Substitutions in a minibinder against a dodecin domain-containing protein

The starting design is a 71-residue minibinder: SFLNVTEGGLDADFRAVIPVKDMAKVTDKDLEGFIEDFAKYLKEEKGVEDATIYLFQKPNGIVLLAKRVNN

Its target is a dodecin domain-containing protein from Alphaproteobacteria, or possibly one domain of it: MAIMKSEQIMAESTKSFEDAIQTAVSRFSKTVRGLASANVNNMSTTVKNGKIATYRVNLQMTFEIEPAVTKAKKTK

Backbone model:
Amino acid sequence: MAIMKSEQIMAESTKSFEDAIQTAVSRFSKTVRGLASANVNNMSTTVKNGKIATYRVNLQMTFEIEPAVTKAKKTK
Amino acid sequence: SFLNVTEGGLDADFRAVIPVKDMAKVTDKDLEGFIEDFAKYLKEEKGVEDATIYLFQKPNGIVLLAKRVNN
């Protein structure tokens, strides 16, 4: 059984929503061992002079943490 | 996170609702197009050139909320 943790992050790209997601997933996966999913909470853009300037995605990252067996807190 | 208040409790200056019959067929390019159309409307009809446009997907459509830089 895996213990999962979920964290909210925001990613931004000048290119596209997809680029924002792909870059965030790539970078986040390097900081955790078991990235299981990335779910989009919301999407937004900044607009300058009536045109899209940046693409923003708020992501809910779900990833494995080590089982309780590997932590000092096993006293429970 | 810096997103808690802004994302969950937005009090937008402008709102657009785009009815969509089949949300499963909406692509990222479609979303970009809806946002571009709204941004053009804000500039041409409301004189708002700078804003943040938030996109929310609902079962029956898309809601766009715009918050202008200067109120």
């Amino acid at each position: 059984m895996a213990i999962m943790k979920s964290e909210q992050i925001m990613a931004e790209s000048t290119k596209s929503f997809e680029d924002a997601i792909q870059t965030a997933v790539s970078r986040f996966s390097k900081t955790v061992r078991g990235l299981a999913s990335a779910n989009v909470n919301n999407m937004s853009t900044t607009v300058k002079n009536g045109k899209i300037a940046t693409y923003r995605v708020n992501l809910q990252m779900t990833f494995e943490i080590e089982p309780a067996v590997t932590k000092a807190k096993k006293t429970k | 996170s810096f997103l808690n208040v802004t994302e969950g409790g937005l009090d937008a200056d402008f709102r657009a609702v785009i009815p969509v019959k089949d949300m499963a067929k909406v692509t990222d390019k479609d979303l970009e197009g809806f946002i571009e159309d709204f941004a053009k409307y804000l500039k041409e009809e409301k004189g708002v050139e700078d804003a943040t446009i938030y996109l929310f997907q609902k079962p029956n459509g898309i809601v766009l909320l715009a918050k202008r830089v200067n109120n």

Every structure and binding outcome here is computed rather than measured.

The binder's second strand pairs with a target strand, with backbone hydrogen bonds from A51, I53 and L55 to target V47, T45 and M43. Binder E49 and D50, in the preceding loop, meet the target around N49. Along the binder's first helix, L31, E32, I35, E36 and A39 cover a largely hydrophobic target surface formed by F17, M43, T45, V47, I52 and Y55. Each variant is made from, and compared with, the incumbent, meaning the best design so far.

1. Problem: What does E7K do in a binder loop? Solution: It scores level with the incumbent and is not kept. Neither glutamate nor lysine holds a contact with the target, which probably explains why reversing the charge matters so little.

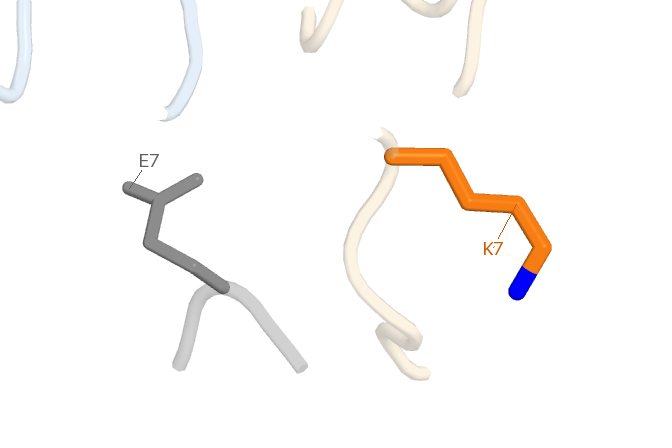
E7K, old side chain gray and new orange, with the old binder overlaid on the new pose and no target residue (blue elsewhere) near enough to draw. In every panel, a dashed line is a polar contact in that particular model; the text goes by what most predictions agree on, which may be fewer bonds.

2. Problem: How does A39H fare in the binder's first helix? Solution: It scores far below the incumbent. Alanine rests against target V47, whereas the histidine variant cannot be placed reliably on the target. The ring may be too bulky for this spot.

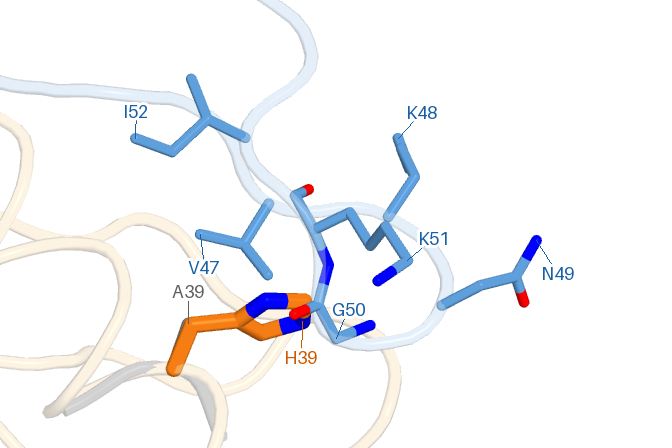
A39H, overlaid on the earlier pose beside target V47 through I52.

3. Problem: What follows from A51K in the binder's pairing strand? Solution: The variant is less likely to bind, by the model. Lysine keeps the backbone bond to target V47 and adds packing there, and contacts appear with target I52 and N42. However, binder E49 loses its backbone bonds to target N49 and G50, and binder K43 leaves that glycine. Loosening this end of the interface seems to outweigh the gains.

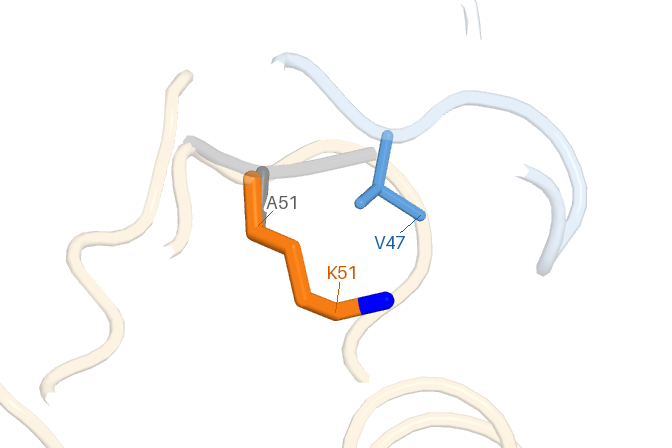
A51K beside target V47.

4. Problem: What happens with E32L/E36L/L55V, spanning the binder's helix and strand? Solution: The score is about unchanged, and the incumbent stays. The new leucines lie against target Y55 and I52, as the glutamates do, and valine preserves both the backbone bond and the packing with target M43. Keeping the same partners fits the tie, although individual effects could cancel.

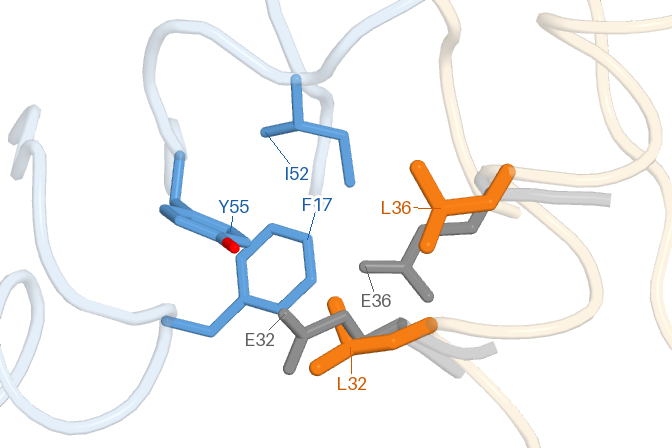
E32L/E36L with target F17, I52 and Y55.

5. Problem: How do the binder's loops respond to L3M/E49D/D50P? Solution: By the model, binding becomes far less likely. In the incumbent, L3 has no lasting contact, E49 bonds to the backbone of target N49 and G50, and binder D50 meets target K48 and N49. The variant has no dependable pose. Proline restricts the backbone and lacks an amide hydrogen, so it might disrupt this loop, but no single substitution can be blamed.

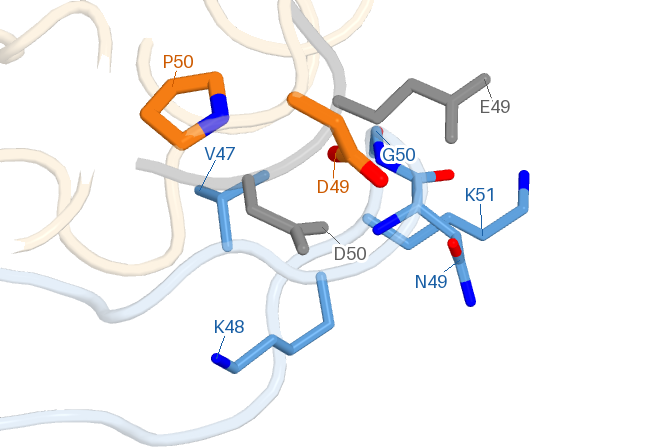
E49D/D50P, overlaid on the earlier pose beside target V47 through K51.

6. Problem: What is the effect of N4Q in a binder loop? Solution: It roughly ties with the incumbent and is set aside. Lengthening the amide side chain seems immaterial, since neither version engages the target consistently.

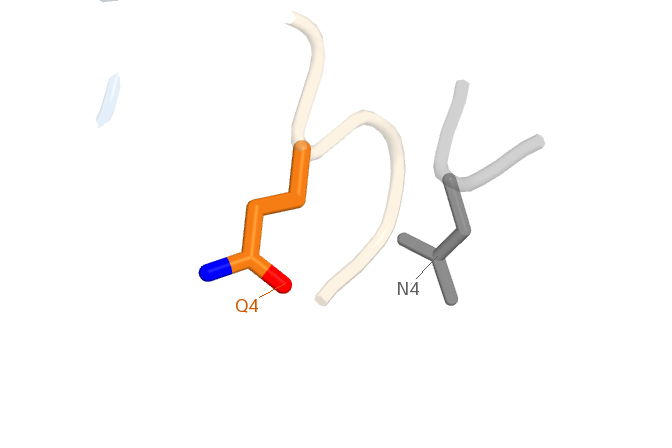
N4Q, with the old binder overlaid on the new pose and no target residue close enough to show.

7. Problem: Where does I53D, in the binder's pairing strand, leave the design? Solution: It scores far below the incumbent. Isoleucine makes a backbone bond to target T45 and presses against target V47; with aspartate, no convincing complex emerges. Putting a charge where a hydrophobic side chain sits plausibly undermines the pairing.

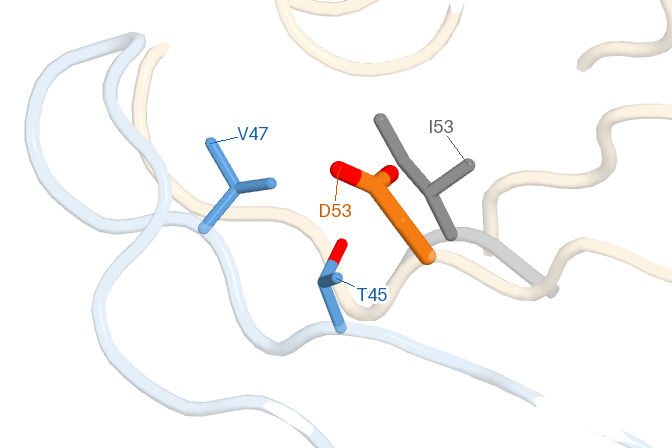
I53D, overlaid on the earlier pose with target T45 and V47.

8. Problem: What does A39T do in the binder's helix? Solution: It scores above the incumbent and replaces it. Threonine keeps the contact with target V47 and also reaches target G50 and K51. Elsewhere, binder E32 gains packing with target S16 and a hydrogen bond to the backbone of target F17. Binder E49 settles against target G50, while binder E36 leaves target I52. A modest increase in size apparently fits where histidine does not.

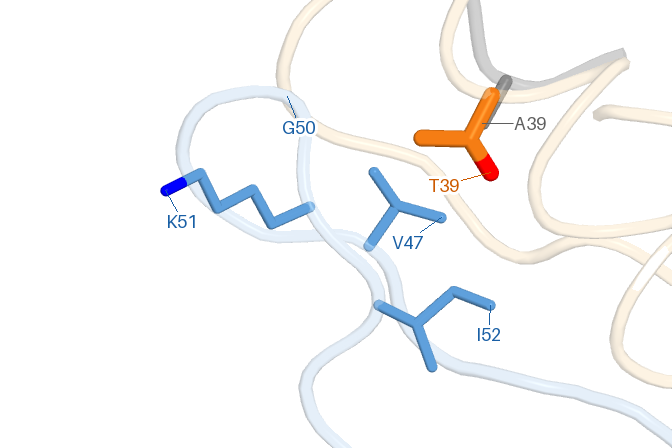
A39T with target V47, G50, K51 and I52.

9. Problem: With T39 carried forward, how does the binder loop substitution L3P compare? Solution: The two designs score alike, so the incumbent remains. Unlike leucine, which has no stable partner, proline forms a hydrogen bond through its backbone to target N42, but this brings no evident benefit.

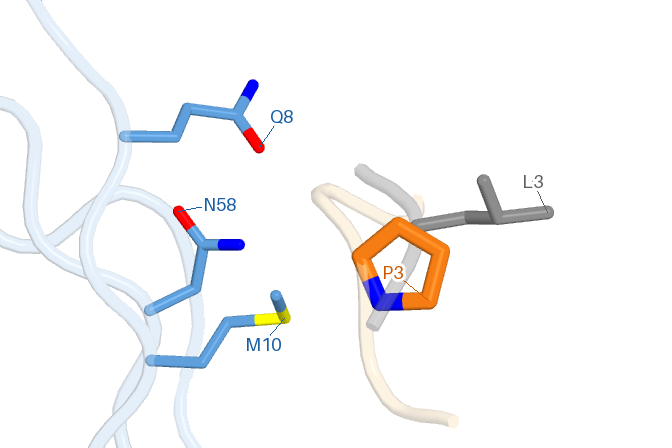
L3P with target Q8, M10 and N58.

10. Problem: What comes of E32D in the binder's helix? Solution: The model makes this variant far less likely to bind. Glutamate lies against target S16, F17 and Y55 and bonds to the F17 backbone, while aspartate retains only Y55. Binder L31 and T39 also lose packing, despite a new bond from T39 to target G50, and binder D28 sits near the like charge of target E18. Aspartate is probably too short to maintain the bond to F17.

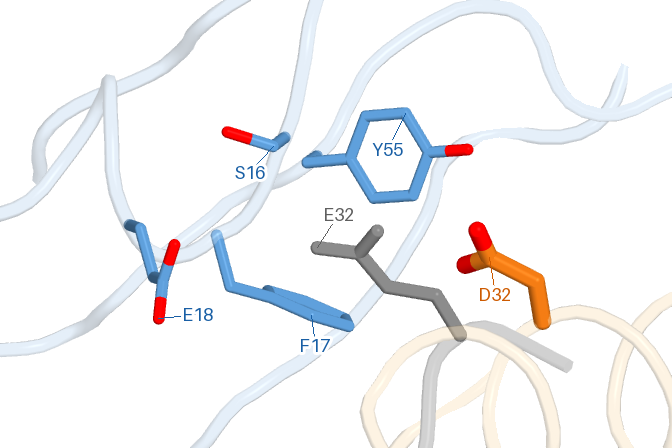
E32D with target S16, F17, E18 and Y55.

11. Problem: How does T52I fare in the binder's pairing strand? Solution: It scores on a par with the incumbent and is not adopted. Threonine grazes target T45 and T46, and isoleucine only brushes target S44, T45 and R56. Both are branched residues suited to strands, and neither appears to add much to the interface.

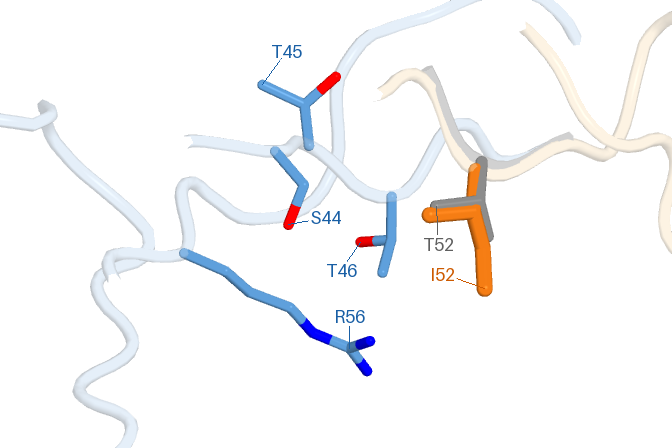
T52I with target S44, T45, T46 and R56.

12. Problem: What does the binder helix substitution E32L do alone? Solution: The score falls far below the incumbent's. Leucine merely skims target I52 and Y55, giving up glutamate's contacts with target S16 and F17, and its side chain cannot form a hydrogen bond. New contacts with target Q8 and N42 do not compensate. The same substitution is tolerated in variant 4, perhaps because the starting design has no bond to F17 to lose, though the accompanying substitutions cloud that comparison.

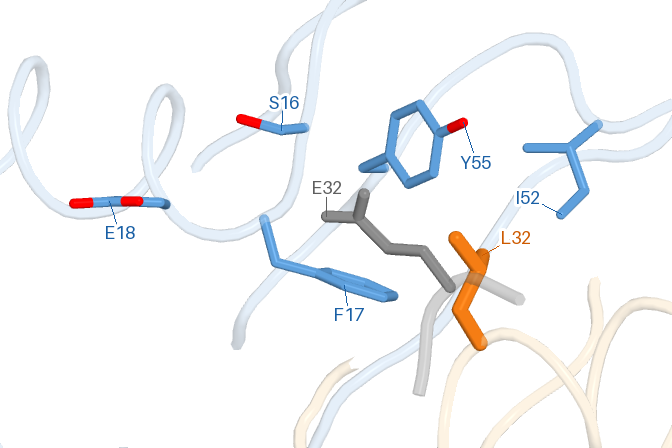
E32L with target S16, F17, E18, I52 and Y55.

13. Problem: What follows from Y54S in the binder's pairing strand? Solution: Binding is about as likely as before, by the model, and the incumbent stands. Tyrosine leans on target S44, whereas serine makes only glancing contact with target M43 and S44. The aromatic ring seems dispensable.

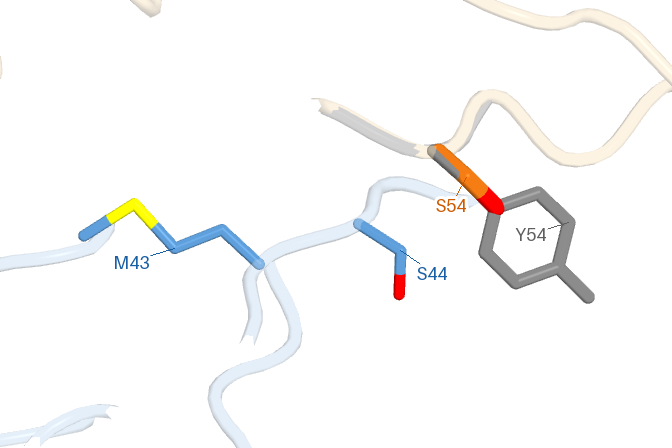
Y54S with target M43 and S44.

14. Problem: What is the effect of D28F in the binder's helix? Solution: The variant is more likely to bind, by the model, and becomes the incumbent. Aspartate packs only against target F17, while phenylalanine reaches target F17, I21 and M43. The ring probably suits this hydrophobic patch, and it also removes a negative charge from the neighbourhood of target E18.

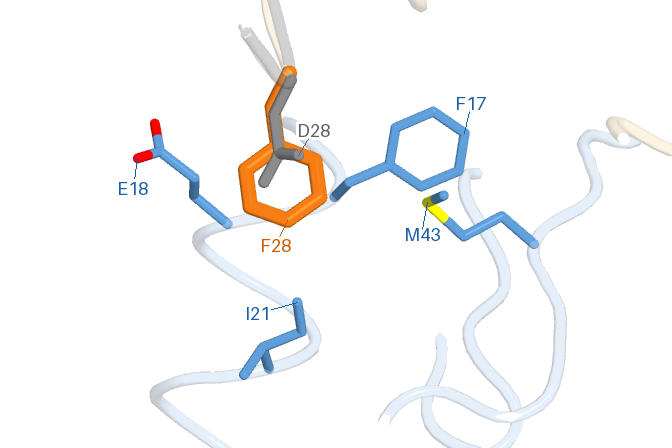
D28F with target F17, E18, I21 and M43.

15. Problem: With F28 and T39 in the binder, what does the loop substitution E49Q change? Solution: The score hardly moves, and glutamate stays. Glutamine loses packing against target G50 but keeps the backbone bonds to target N49 and G50, which presumably need no side-chain charge.

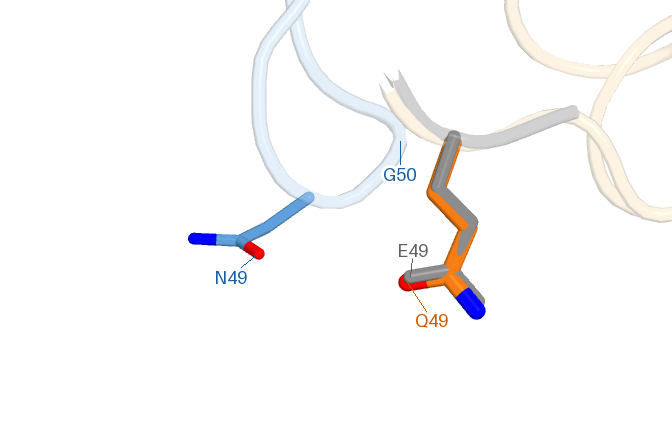
E49Q with target N49 and G50.

16. Problem: How does L3P/T39A/T52I fare across the binder's loop, helix and strand? Solution: It scores above the incumbent and takes its place. Proline lightly touches target Q8, N42 and N58, where leucine has no steady contact, and isoleucine remains peripheral, near target S44, T45 and R56. Alanine keeps target V47 but releases G50 and K51. Binder K43 regains target G50, and binder L55 loses its packing with target M43. These contacts do not clearly explain the gain. L3P and T52I are each neutral on an earlier incumbent, and T39A undoes an earlier improvement, so the credit belongs to the combination.

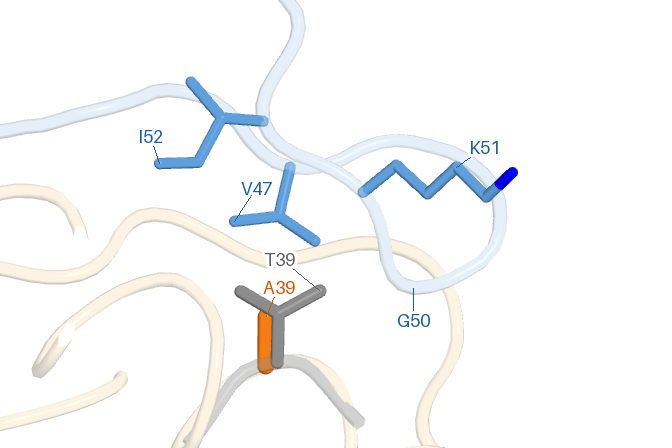
T39A with target V47, G50, K51 and I52.

Variant 16 is the best overall. It differs from the start by L3P/D28F/T52I, scores far above it, and has a confidently predicted interface, in which binder F2 also meets target M10, R56 and N58, and binder N4 meets target N41 and N42.

Its sequence is: SFPNVTEGGLDADFRAVIPVKDMAKVTFKDLEGFIEDFAKYLKEEKGVEDAIIYLFQKPNGIVLLAKRVNN

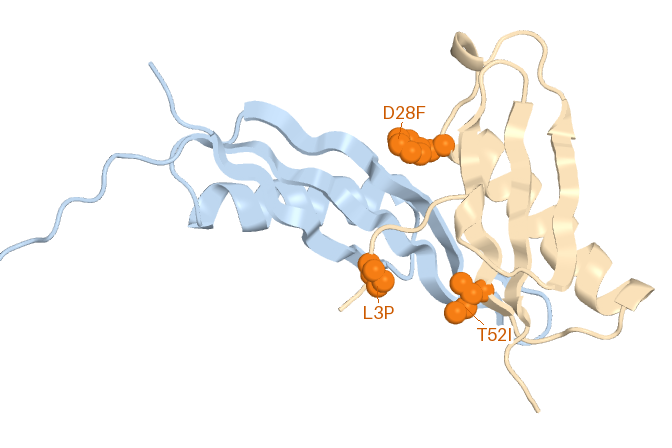
The whole final complex, target pale blue and binder pale orange, with the side chains changed by L3P/D28F/T52I as orange spheres.

For this target, the predictions favor a binder strand paired through the backbone at positions 51, 53 and 55, with a hydrophobic side chain at 53 and a preceding loop that holds target N49 and G50. On the binder's helix, they favor phenylalanine at 28 against target F17, I21 and M43, and glutamate at 32 reaching the backbone of that same F17. Binder L31 and I35 supply further hydrophobic packing, though neither is varied. Binder position 39 suits a small residue, alanine or threonine depending on the rest of the sequence, while positions 4, 7, 52 and 54 tolerate the substitutions tried. The predictions argue against histidine at binder position 39, lysine at 51, aspartate at 53, the combination L3M/E49D/D50P, and a shorter or nonpolar residue at 32 once its hydrogen bond is in place.